Changing a minibinder against a Bacteroidales YopX protein domain-containing protein

The target is a YopX protein domain-containing protein from Bacteroidales, possibly just one domain of it: MKIESIKFKAKRLDGKGWAIGDLLHSYENGAIIVPIEGGGAFSVDPSTVCQFTGLKDCKGNELYEHDVIKNYPFIPSEIVWSEELSGYYLTYANGKIYEKPLGHYLSLGKFIAVGNKFDKEK

The starting minibinder: NRKLRKELRESKKAYAEAKKDMRAKKKALKNPNLSSDKKSEYRKQIILLGEFMIGLKKNIKELEEALQ

Predicted complex (target, then binder):
Amino acid sequence: MKIESIKFKAKRLDGKGWAIGDLLHSYENGAIIVPIEGGGAFSVDPSTVCQFTGLKDCKGNELYEHDVIKNYPFIPSEIVWSEELSGYYLTYANGKIYEKPLGHYLSLGKFIAVGNKFDKEK
Amino acid sequence: NRKLRKELRESKKAYAEAKKDMRAKKKALKNPNLSSDKKSEYRKQIILLGEFMIGLKKNIKELEEALQ
Repeated sequence: MKIESIKFKAKRLDGKGWAIGDLLHSYENGAIIVPIEGGGAFSVDPSTVCQFTGLKDCKGNELYEHDVIKNYPFIPSEIVWSEELSGYYLTYANGKIYEKPLGHYLSLGKFIAVGNKFDKEK
Repeated sequence: NRKLRKELRESKKAYAEAKKDMRAKKKALKNPNLSSDKKSEYRKQIILLGEFMIGLKKNIKELEEALQ
């Protein structure tokens, strides 16, 4: 596993969007993200912590847990961690996971990230 | 439930569009002048579309049963 694949994103508590970098836990159920390129440390909402999958979409965007990806004409699909299968999978609208791991589908089609579960968007 | 009906409509639409796209790509593969890069891309997309349609069909059946 490459060290640069070990990183997280989460929503900043100051409302200024996502922080990306090293995740630190705190004693009081808090979480801090320290960006790899510096610039400080950000308190984040621990319920929004998303791990980097190690994979990119067809445009080179890094894909994180709970990101929503789309390959027209398919409906958008959320990336989820499967505890049972120990891997990242795509989901159908009803929450069921696709049969094969995320990387299988990325190898077959041109998917593009369009958002994340924790965005406030419809 | 209204969320289930919306999900069913969207799933049926996605299935129909995937089927249409698969037909178009299979037809395009019959052209011997298609570049090898495009042939490879279309074959991968046909595999993806087929697997997607199988999963969608199962989910549509379950949604229809849940609404009845």

Every structure and binding outcome here comes from computational prediction, and none has been measured.

Round 1 makes the change E7A in the binder's first helix, where the glutamate rests against target A93 and N94. In silico, E7A should raise affinity greatly, so this design becomes the incumbent, the one later changes build on. A7 only grazes A93, but packing appears elsewhere: binder A14, N59 and E62 against target I75, N94 and K96, respectively. Removing a long, charged side chain probably lets both helices settle closer.

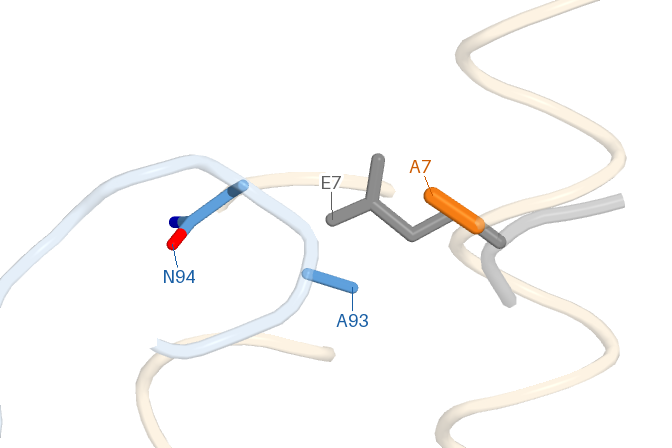
E7A beside target A93 and N94, with the old side chain gray, the new one orange and target residues blue. In every panel, a dashed line is a polar contact in that particular model; a bond that most other predictions lack is treated as absent in the text.

Round 2 pairs A14I with L56I. Binder A14 sits against target I75, and L56 against target Y92. The pair weakens predicted binding sharply and is dropped. I14 still meets I75, but I56 hardly reaches Y92, and binder N59, E62 and L63 lose packing. Isoleucine branches close to the backbone and may fit poorly at either site.

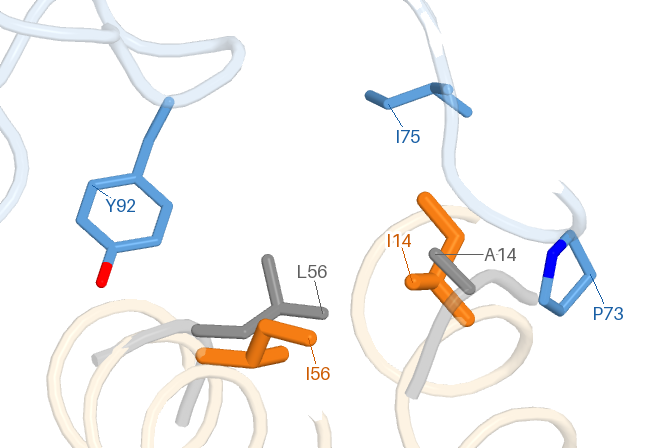
A14I and L56I with target P73, I75 and Y92.

Round 3 tries L48V and L63Y in the second helix. L48 lies among target F74, Y105, L108 and F111, while L63 touches target N94. Set against the incumbent, the variant's computed binding is inferior. V48 no longer reaches F111, and although Y63 stays on N94, binder N59 and E62 lose packing. Valine may be too short for this hydrophobic patch, though the tyrosine could share the blame.

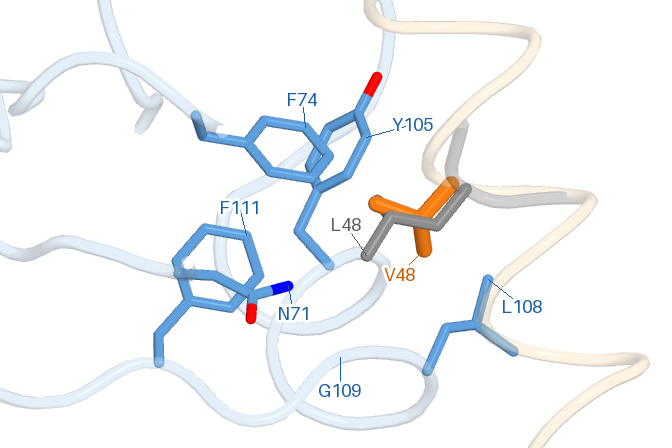
L48V among target F74, Y105, L108 and F111.

Round 4 tests E62R alone. The glutamate hydrogen-bonds to target N94 and forms a salt bridge with target K96. Incorporating E62R is expected to reduce affinity severely. The arginine cannot be placed reliably, so its contacts are unknown, but replacing an attraction to lysine with a like charge is a plausible cause.

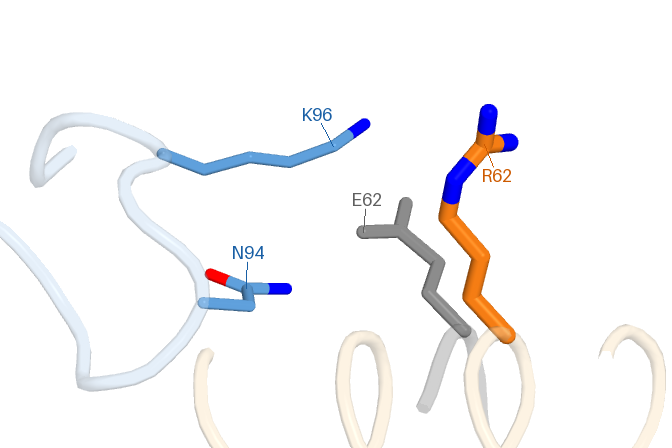
E62R near target N94 and K96.

Round 5 combines A14S and L63I, whose old side chains touch target I75 and N94, respectively. In silico, the pair should raise affinity, and both changes carry forward. S14 keeps the I75 contact and adds a hydrogen bond to the backbone of target P73. I63 stays against N94, though binder N59 stops packing there. A hydroxyl that adds a bond with little bulk is an appealing explanation, but the serine is not tested alone.

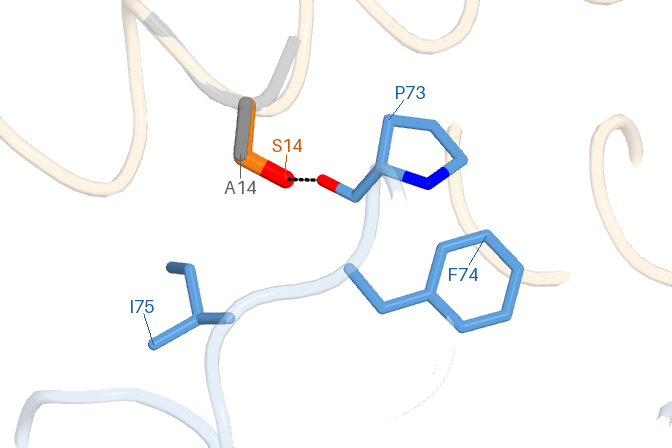
A14S beside target P73, F74 and I75.

Round 6 brings A18R and F52Q. A18 only brushes target P73, whereas F52 lies against the target aromatics F74, Y92 and Y98. The pair leaves predicted binding about unchanged, and the incumbent stays. Q52 makes only glancing contacts and binder S14 loses its hydrogen bond, but R18 now lies on F74. The arginine's long side chain may make up for some of the lost packing.

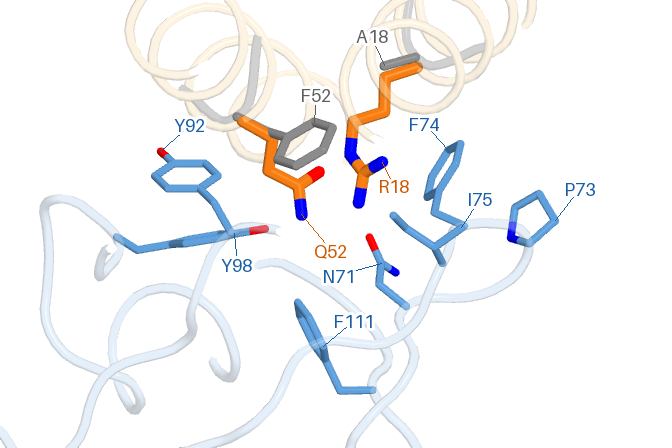
F52Q and A18R with target P73, F74, Y92 and Y98.

Round 7 makes E10D, A18K, L56S and I63G together. E10 skims target I75 and A93, A18 skims target P73, and L56 and I63 rest on target Y92 and N94. Incorporating the set is predicted to reduce affinity drastically. None of the new residues has a dependable modelled position, so contacts cannot explain the result. In general, serine and glycine offer little hydrophobic surface, and glycine destabilizes helices.

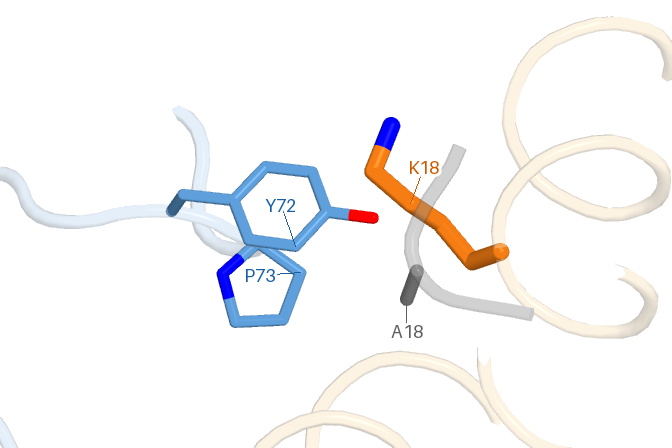
A18K near target Y72 and P73.

Round 8 applies A7E, S14A, I63L and A66E, which amounts to the starting sequence plus A66E. A7 touches target A93, S14 engages target P73 and I75, I63 meets target N94, and A66 has no regular partner. In silico, these changes should lower affinity considerably. The bond to P73 disappears, L63 hardly reaches N94, and binder N59 loses its hydrogen bond to N94. E66 has no regular partner either, so undoing the earlier gains is the simplest reading.

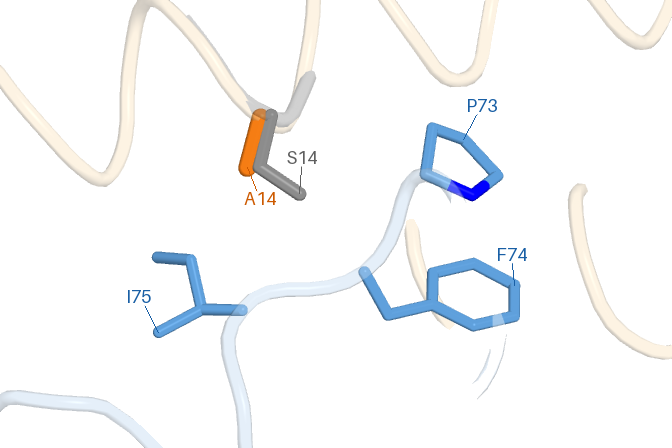
S14A next to target P73, F74 and I75.

Round 9 tries S11V and N59I. S11 lightly touches target I75 and A93, while N59 leans on target Y92 and hydrogen-bonds to target N94. The pair weakens modelled binding greatly. I59 contacts both of those residues, but its side chain cannot hydrogen-bond. V11 has no stable contact, and binder S14 loses its bond to target P73. Hydrophobic contact appears to be a poor substitute for these polar links.

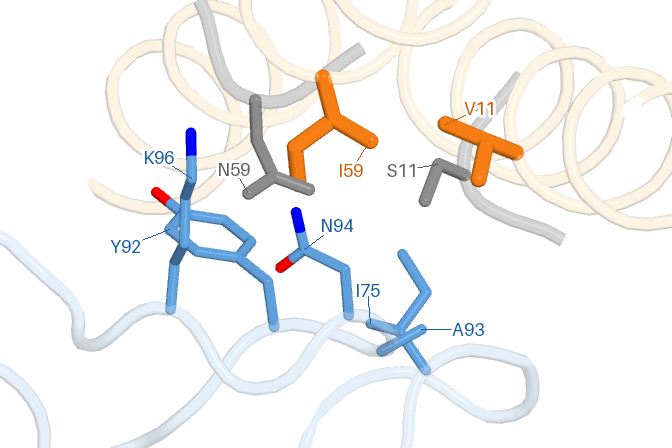
N59I and S11V with target I75, Y92, A93 and N94.

Round 10 joins A18L to E62Y. A18 sits at the edge of target P73, and E62 pairs with target K96. Compared with the incumbent, the variant is far inferior in predicted binding. L18 gains packing on target P73 and F74, while binder L49 loses P73. Y62 lies against K96 without a salt bridge. Together with round 4, this suggests that the negative charge matters, although the leucine may also contribute.

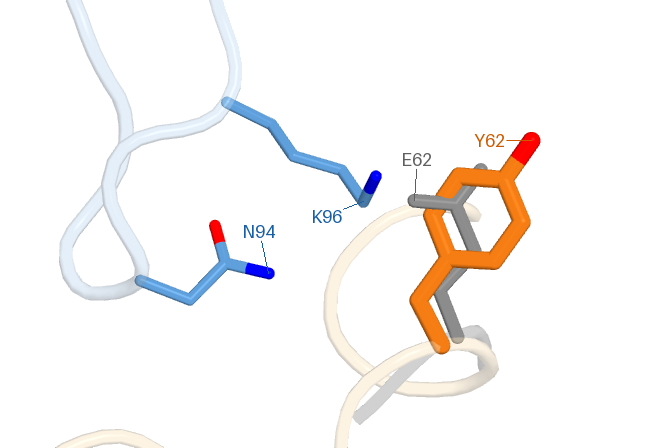
E62Y beside target N94 and K96.

Round 11 makes E10Q and E17D. E10 grazes target I75 and A93, and E17 rests on target Y72 and P73. Incorporating both is expected to boost affinity, and they join the incumbent. Q10 now sits against I75, while D17 keeps its packing and adds a hydrogen bond to Y72. A neutral amide may suit the hydrophobic I75 better, and the shorter acid may line up better with the tyrosine. Either could account for the gain.

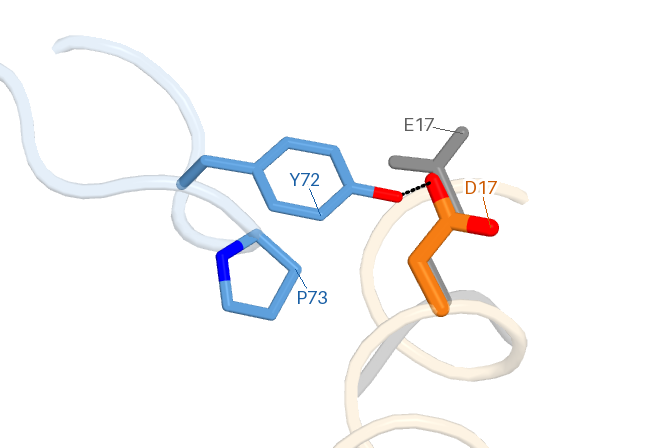
E17D with target Y72 and P73.

Round 12 tests F52M alone, replacing a ring that currently touches target F74 and Y98. In silico, F52M should not appreciably alter affinity, so the incumbent keeps F52. The methionine holds on to F74 but gives up Y98. A flexible hydrophobic side chain seems able to stand in for the ring.

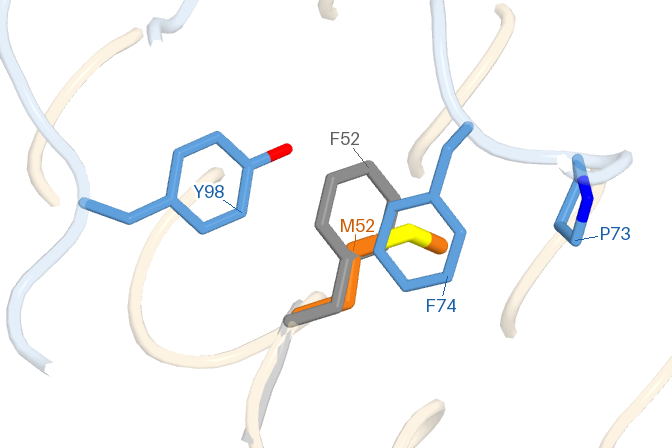
F52M near target P73, F74 and Y98.

Round 13 combines D17I, G55I, N59M and I63Q. D17 hydrogen-bonds to target Y72, G55 lies just within reach of target Y92, and N59 bonds to target N94, which I63 also touches. The set weakens computed binding substantially. I55 gains packing on target Y92 and Y98, but I17 and M59 lose their hydrogen bonds and Q63 has no lasting contact. Binder A7, Q10 and S14 lose contacts too, so added bulk at 55 may be pushing the binder away, though no single change is isolated.

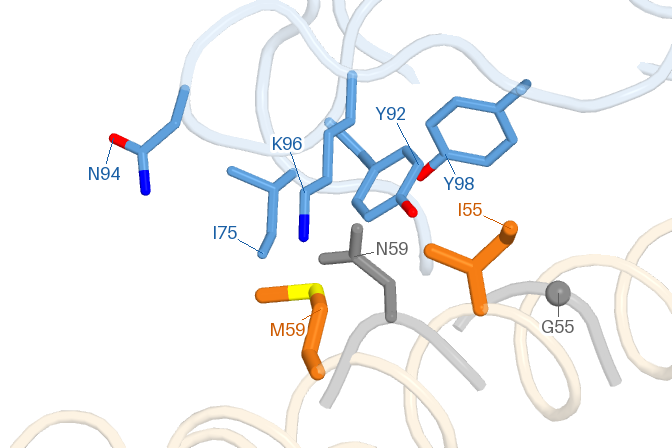
N59M and G55I with target Y92, N94 and Y98.

Round 14 makes the single change S14D, at the serine that bonds to the backbone of target P73 and touches target I75. Set beside the incumbent, the variant shows inferior predicted binding. D14 loses both interactions and merely brushes target A93. Binder D17 loses its packing as well, and new contacts elsewhere do not compensate. A charged aspartate cannot donate a hydrogen bond to a backbone carbonyl as serine can, which may be why it fits poorly.

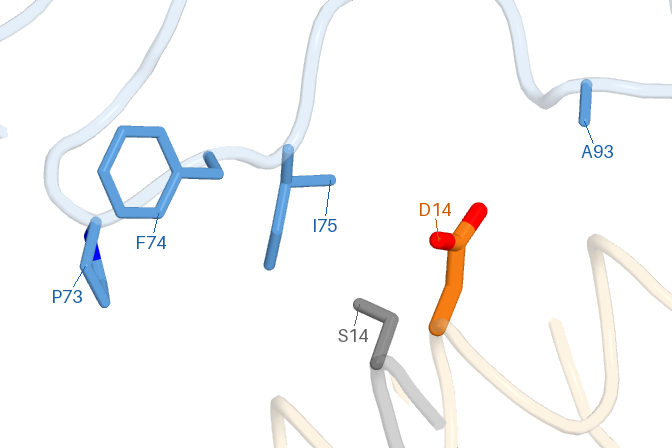
S14D among target P73, F74, I75 and A93.

Round 15 pairs N59Y with I63H. N59 contacts target Y92 and bonds to target N94, and I63 rests against N94. Incorporating the pair is predicted to reduce affinity steeply. Both rings find packing, and H63 takes over hydrogen bonding to N94, but binder A7, Q10 and D17 lose contacts. Larger residues at this end of the second helix may unseat the first.

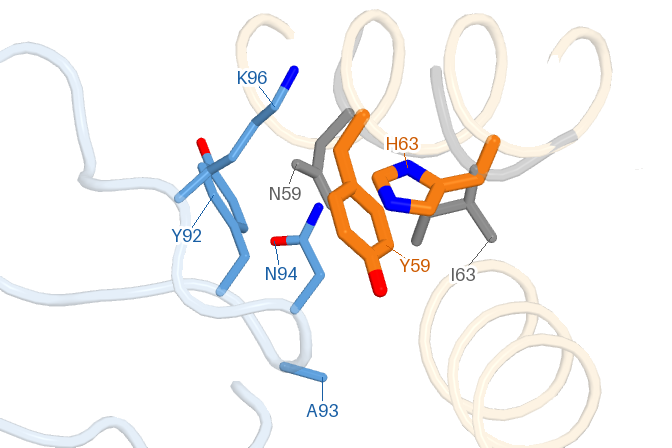
N59Y and I63H beside target Y92, A93, N94 and K96.

Round 16 tries S11A and L49I. S11 skims target I75 and A93, while L49 covers target P73 and F74. In silico, the pair should lower affinity by a wide margin. A11 still skims I75, and I49 keeps only F74. Binder D21 picks up P73, while D17 loses packing on target Y72. Leucine's shape may matter here, but these modest shifts do not fully explain so large a drop.

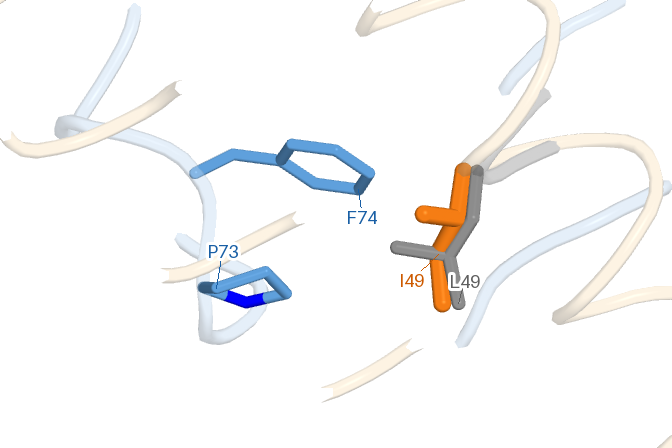
L49I next to target P73 and F74.

Round 17 makes D17A, N31D, Q45E and F52M. D17 engages target Y72 and P73, N31 sits in the binder's loop with no regular target contact, Q45 grazes target L108, and F52 touches target F74 and Y98. The set strengthens predicted binding and becomes the incumbent. A17 keeps only P73, and D31 and E45 add no contacts, but M52 now meets target F74, Y98 and Y105. Binder A18 and L56 gain contact with F74 as L48 loses it. Since F52M alone makes little difference, the gain may come from joint repacking around F74 or from the altered charges.

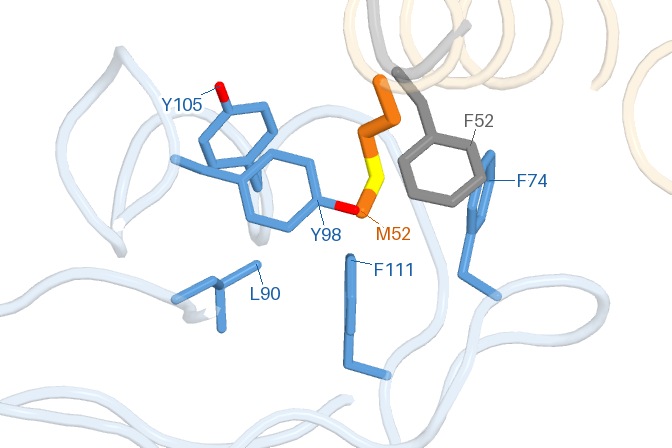
F52M among target F74, L90, Y98, Y105 and F111.

The best design overall comes from round 17 and carries E7A, E10Q, A14S, E17A, N31D, Q45E, F52M and L63I. It is predicted to bind far better than the start, and its interface is modelled with confidence.

Its sequence: NRKLRKALRQSKKSYAAAKKDMRAKKKALKDPNLSSDKKSEYRKEIILLGEMMIGLKKNIKEIEEALQ

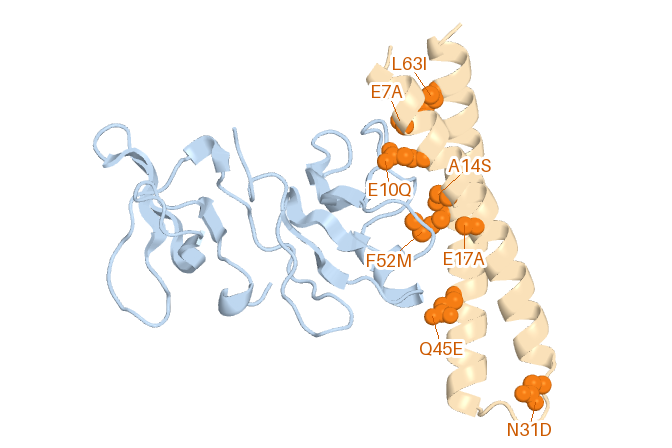
The whole final complex, with the target pale blue, the binder pale orange and side chains that differ from the start as orange spheres.

For this target, the predictions favor a hydrophobic center on the binder's second helix. L48 meets target Y105, L108 and F111, L49 covers target P73 and F74, and L56 lies on target F74 and Y92. Every variant replacing one of these leucines fares worse, though always alongside other changes. Position 52 is more forgiving, with methionine or phenylalanine both fitting.

Around that center, they favor matched polar partners: an acid at binder 62 for target K96, asparagine at 59 for target N94, and serine at 14 for the backbone of target P73. Binder E41 and E51 form salt bridges with target K110 and K100, but neither is varied. The preferred design also has a small residue at 7, glutamine at 10 against target I75, and isoleucine at 63 against target N94, while a hydrogen bond from 17 appears dispensable.

On the binder, the predictions argue most directly against glutamate at 7, aspartate at 14 and arginine at 62. With less certainty, they also discourage bulky or hydrophobic replacements at 55 and 59, where new local packing comes with lost contacts along the first helix.